# Fitting a helical minibinder to a UEV domain

How do you grip a surface where greasy side chains sit right beside charged ones? Covering the greasy parts is usually favorable, but a charged group that loses its water needs a partner in return. That is the problem posed by our target, the UEV domain of ubiquitin-conjugating enzyme E2 variant 3 from Danio rerio.

Here is the target: DVNSEPVKKVLSKYKFRDVAVEELQKVYRVYPDMKIMAGTYTSSDSLQKDLLKLVGNIPVVYQGRSYNIPILLWLLDSFPFTPPICYLRPTSSMVIREGKHVDSKGRIHLPALHNWDHPKSSVNALLAEMIGKFEEEPPLGTKS

And here is the starting 70-residue minibinder: DIKEIFEDIQKILANLYVLLKKIAEETGLRKSPEGEKIYETIKTAILIALSKVMKAKVKYLEENGLSLLN

Every structure and binding effect you meet here is computed, and none is measured. Each step alters the best design so far, which we call the incumbent.

## Around the target's Lys15, Phe16 and Phe81

We begin with Met54→His on the binder's second helix, where methionine rests against the target's Phe16, Ser78, Phe81 and Thr82. When modeled, this substitution appears to enhance binding slightly, and we keep it. Histidine retains Phe81 and Thr82, while the binder's Ser51 picks up Phe81 and its Lys21 pairs with target Glu22. The benefit may come from this wider adjustment.

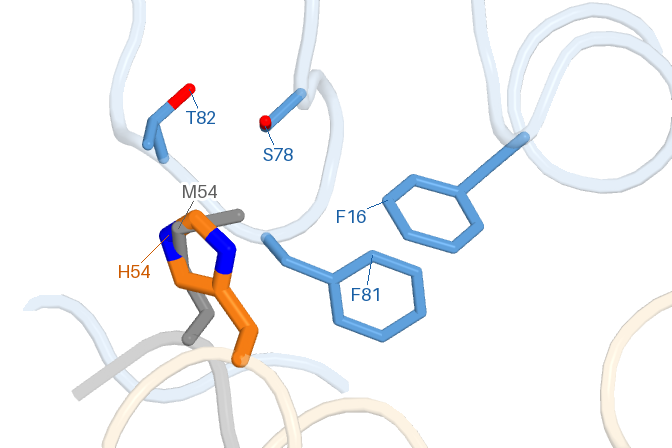
Met54→His beside target Phe16, Ser78, Phe81 and Thr82, with the old side chain gray, the new one orange and target residues blue. Throughout, dashed lines are the polar contacts of just the one model drawn; the text follows the consensus of the predictions, so the two can differ.

Next come Ile42→Val and Lys57→Tyr on the same helix. Ile42 has no lasting target contact, and Lys57 sits near the target's Lys15. Introduce both and you get a slight predicted improvement in binding, so both stay. Valine remains out of contact, and tyrosine only grazes Lys15. Relief of charge repulsion is plausible, though we cannot separate the two substitutions.

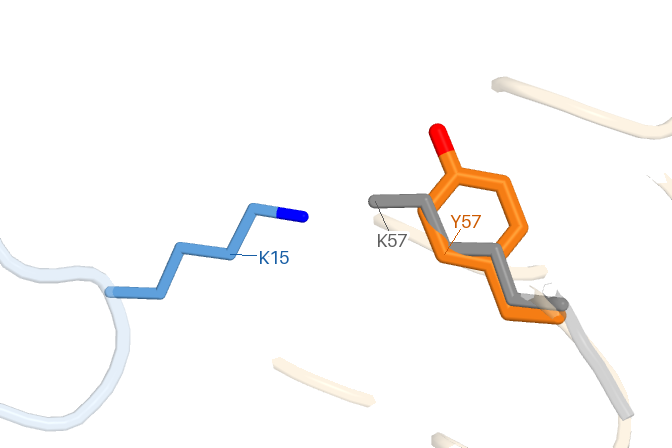
Lys57→Tyr beside target Lys15.

Now take Gln10→Leu on the first helix and Leu50→Ile on the second. Both old residues lie against target Phe16, and Leu50 also meets Phe81. With these substitutions, the complex is predicted to form more readily, giving us a new incumbent. Both positions keep their partners, while the binder's His54 trades target Phe81 for packing and a hydrogen bond with Ser78. A greasier, better-fitting cover for the aromatic rings may explain the pair's gain.

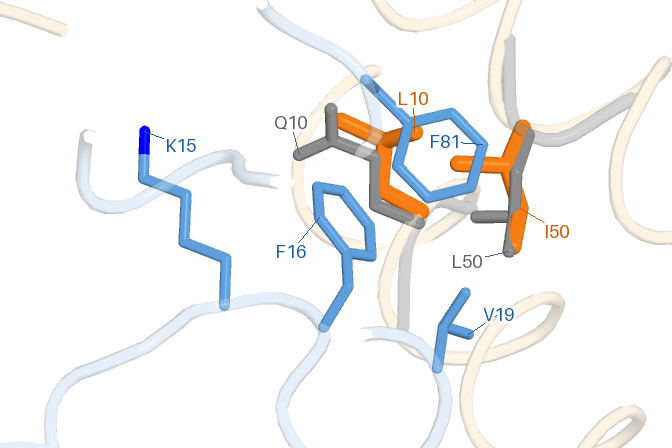
Gln10→Leu and Leu50→Ile with target Lys15, Phe16, Val19 and Phe81.

## The target's acidic helix and the loop around Pro119

On the first helix we try Tyr17→Lys with Val18→Asn. Tyr17 lies over the target's Asp18 and Val19 and hydrogen-bonds to Glu22, while Val18 touches Asp18. Applied to the incumbent, the pair strongly disfavors predicted binding, and we drop it. No reliable bound arrangement emerges. Lysine looks attractive near those acids, but losing two packing side chains together may cost more than a charge can repay.

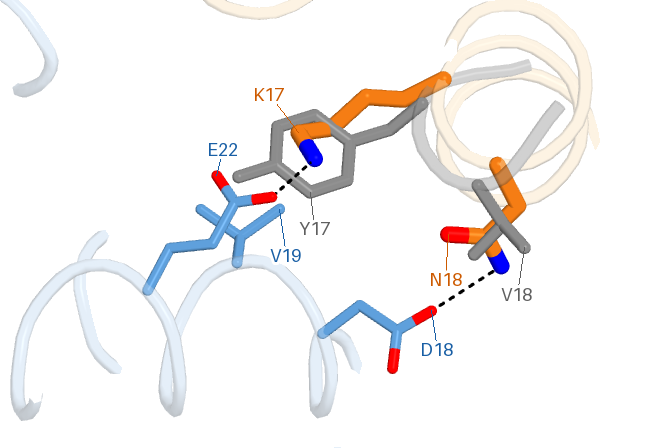
Tyr17→Lys and Val18→Asn with target Asp18, Val19 and Glu22.

The next step pairs Glu4→Lys, on the first helix and without a steady target partner, with Ile48→Lys, on the second helix against target Pro119. As modeled, this appears to leave binding essentially unaffected, so the incumbent stands. Lys4 finds no partner, and Lys48 still leans on Pro119, probably because its hydrocarbon stem can stand in for isoleucine.

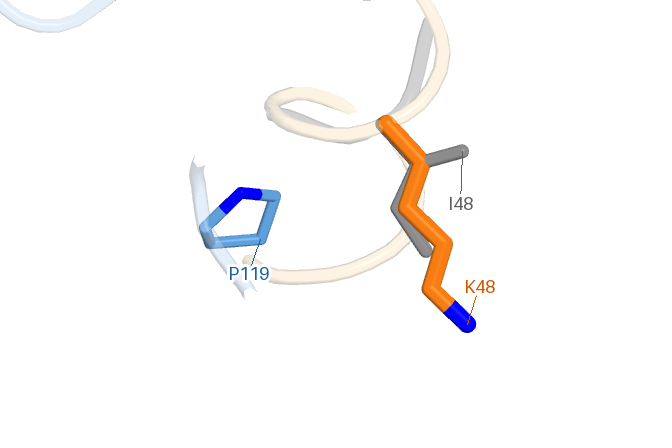
Ile48→Lys beside target Pro119.

Consider Ser51→Val with Lys55→Leu, both on the second helix. Ser51 touches target Phe81 and hydrogen-bonds to Asp117 and the backbone of His118; Lys55 forms a salt bridge with that same aspartate. Make these substitutions and you get a steep decline in computed binding, so neither is kept. The binder's placement becomes uncertain. Neither new side chain can hydrogen-bond, so the pair probably leaves Asp117 without its polar partners.

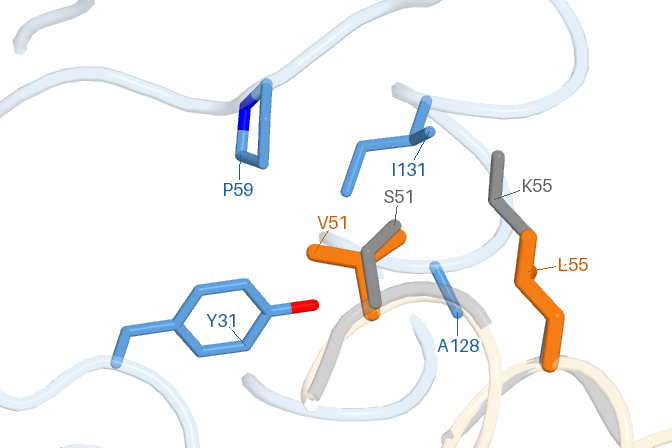
Ser51→Val and Lys55→Leu, with the old binder laid onto the new pose and target Tyr31, Pro59, Ala128 and Ile131 drawn.

## The binder's first helix and its neighbors

We return to the two binder residues on target Phe16 with Leu10→Tyr and Ile50→Arg; Ile50 also touches Phe81. Upon this change, the complex is predicted to form far less readily, and the incumbent holds. There is no trustworthy arrangement to inspect. Burying a charge between the phenylalanines could be costly, and the bulkier tyrosine could add crowding.

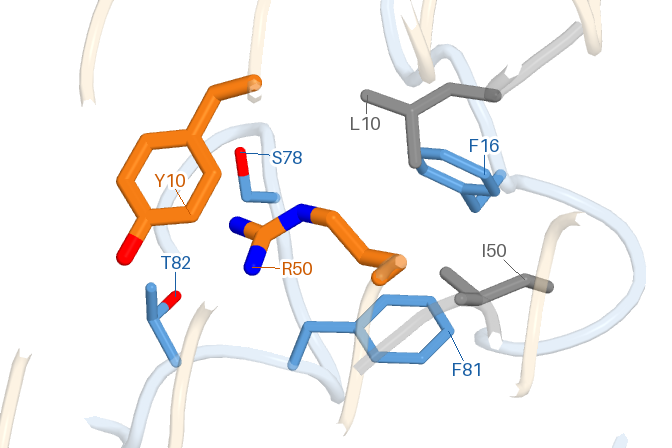
Leu10→Tyr and Ile50→Arg with target Phe16, Ser78, Phe81 and Thr82.

Near the binder's amino terminus, we combine Glu4→Lys with Asp8→Asn. Neither acid contacts the target steadily. Applied to the incumbent, this slightly favors predicted binding, and both substitutions carry forward. The new residues are also out of steady contact, so the interface offers no direct explanation. Overall charge may play a part.

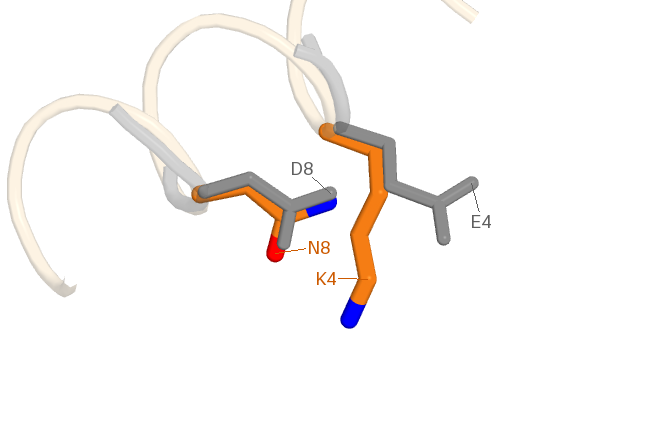
Glu4→Lys and Asp8→Asn, with no target residue close enough to draw.

Then come Ala14→Glu and Ser51→Asn. Ala14, on the first helix, just brushes the target's Lys15 and Phe16, while Ser51 engages Phe81, Asp117 and His118. The modeled pair appears to impair binding, and we set it aside.

Asparagine preserves serine's contacts. Glu14 packs against target Phe16 and hydrogen-bonds to the backbones of Arg17 and Asp18, but it also brings its charge near Asp18. That repulsion, or a tight fit for asparagine, may outweigh the new bonds.

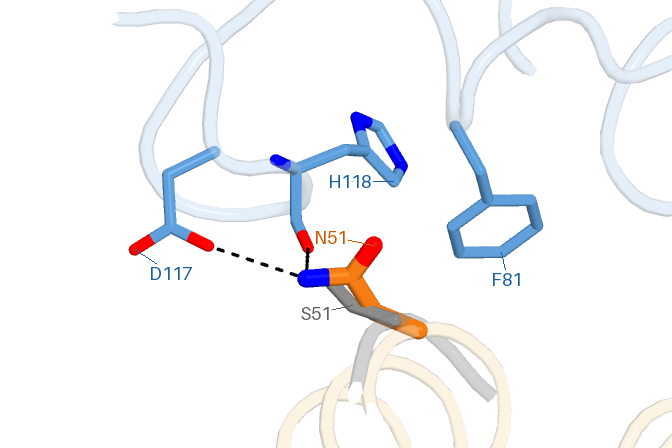
Ser51→Asn with target Phe81, Asp117 and His118.

## The binder's tail and the middle of its helices

Here we pair Ile48→Thr with Leu69→Phe. Ile48 rests on target Pro119, and Leu69, in the tail, scarcely reaches target Lys49. Introduce them and you get no real shift in predicted binding, so we keep the incumbent.

Phenylalanine settles against the target's Tyr41, Ser43, Leu47, Lys49 and Leu76, but threonine hardly touches Pro119. The binder's own Leu47 loses target Phe81, and its Lys21 loses the bridge to Glu22. Gains and losses may cancel.

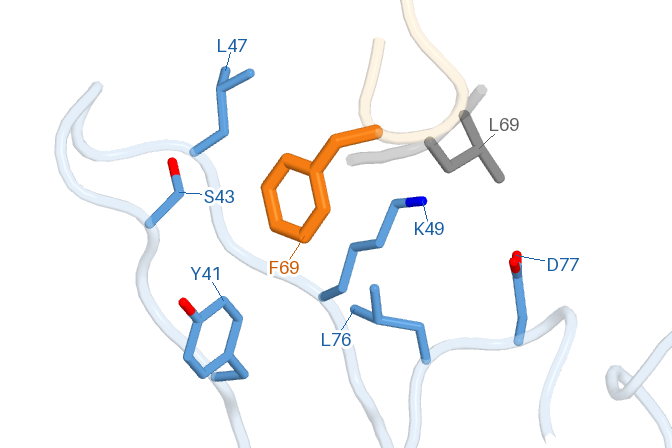
Leu69→Phe with target Tyr41, Ser43, Leu47, Lys49, Leu76 and Asp77.

On the second helix, we try Thr44→Tyr and Leu47→Gln. Thr44 skims target Pro119, and Leu47 nestles among Val19, Phe81 and Pro119. After both substitutions, the complex is expected to form about as readily, and neither is adopted. Tyrosine packs against Pro119, while glutamine keeps leucine's partners and hydrogen-bonds to target His118. The added contacts may only repay the cost of taking an amide out of water.

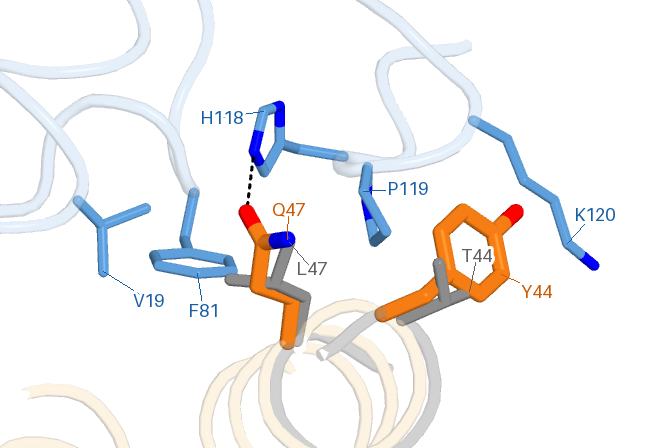
Thr44→Tyr and Leu47→Gln with target Val19, Phe81, His118, Pro119 and Lys120.

Nearby is Lys43→Arg, where lysine bridges to target Glu22 and lies near the like-charged Lys26. In the incumbent, this substitution is predicted to be roughly binding-neutral, so lysine stays. Arginine remains near Lys26, and both binder positions 43 and 21 lose their bridges to Glu22. That suggests these bridges contribute little.

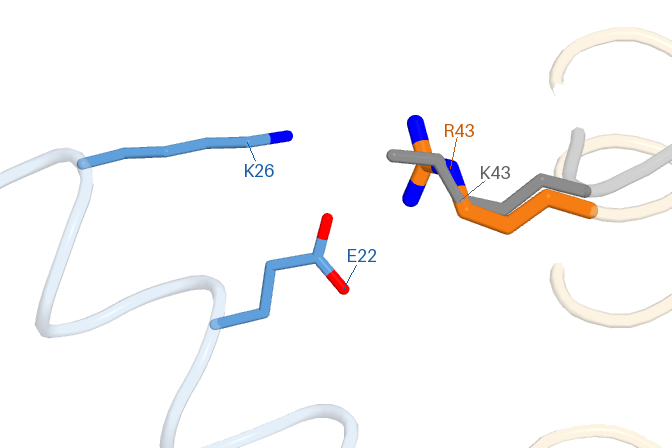
Lys43→Arg with target Glu22 and Lys26.

Now we make Tyr17→Val alone, replacing the ring that covers target Asp18 and Val19 and hydrogen-bonds to Glu22. In the model, binding appears about unchanged, and the incumbent remains. Valine makes only glancing contact, and the binder's Lys21 switches from Glu22 to Asp18. So tyrosine itself seems dispensable, and the earlier setback may reflect lysine at 17, asparagine at 18, or their combination.

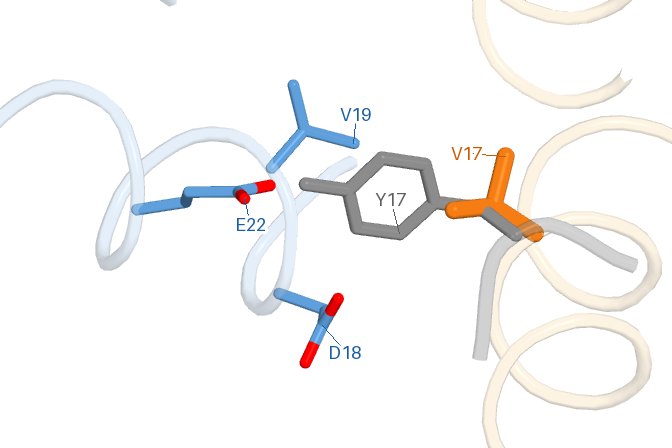
Tyr17→Val with target Asp18, Val19 and Glu22.

Back in the tail, Leu69→Asp replaces a side chain that lightly touches target Lys49. Put it in and you get essentially the same predicted binding, so it is not retained. Aspartate forms salt bridges with the target's Lys15 and Lys49 but approaches Asp77. Repulsion, or competition from water, may offset the attraction.

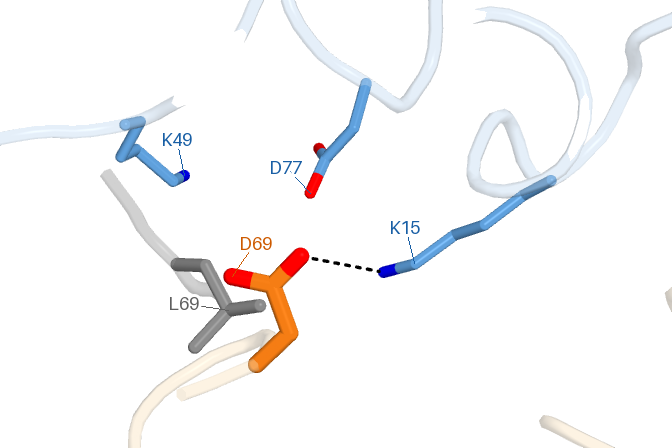
Leu69→Asp, with the old binder laid onto the new pose and target Lys15, Lys49 and Asp77 drawn.

We also pair Leu47→Gln with Leu69→Tyr. The first leucine contacts target Val19, Phe81 and Pro119, and the second grazes Lys49. With both replaced, the complex is predicted to form about as readily, leaving the incumbent in place. Glutamine keeps only Pro119 of those partners and hydrogen-bonds to target His118, while tyrosine rests on Lys49. The new contacts may compensate for the lost packing.

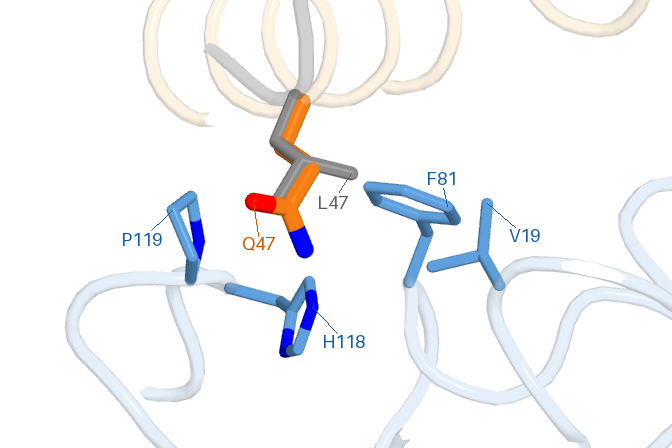
Leu47→Gln with target Val19, Phe81, His118 and Pro119.

## The whole interface

The best design carries Glu4→Lys, Asp8→Asn, Gln10→Leu, Ile42→Val, Leu50→Ile, Met54→His and Lys57→Tyr. It is predicted to bind far better than the start, with a confidently modeled interface.

Here is its sequence: DIKKIFENILKILANLYVLLKKIAEETGLRKSPEGEKIYETVKTAILIAISKVHKAYVKYLEENGLSLLN

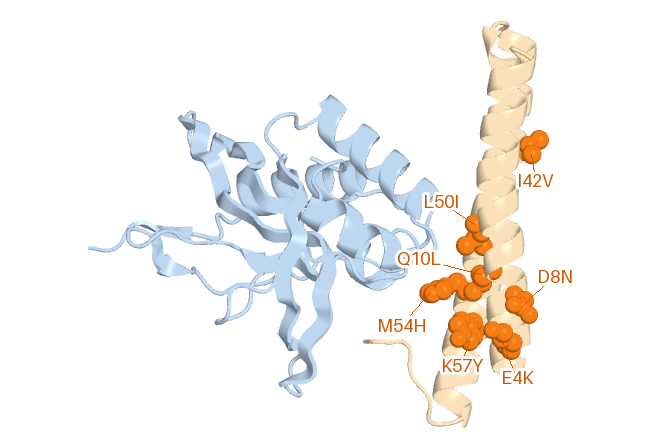
The final complex, with the target pale blue, the binder pale orange and side chains that differ from the start as orange spheres.

So what does this target want? The predictions favor aliphatic side chains at binder positions 10 and 50, together covering the target's Phe16 and Phe81, with histidine at 54 reaching target Ser78. Beside that patch, they favor a small hydrogen-bonding serine at 51 and a positive lysine at 55 to partner target Asp117.

Binder positions 17, 47 and 48 extend the packing toward the target's Val19 and Pro119 but tolerate some variation, and extra tail contacts bring no clear predicted gain. The changes to avoid, all seen only in pairs, are bulk and charge at 10 and 50, hydrophobic replacements at 51 and 55, lysine and asparagine at 17 and 18, and an acid at 14 together with a larger amide at 51.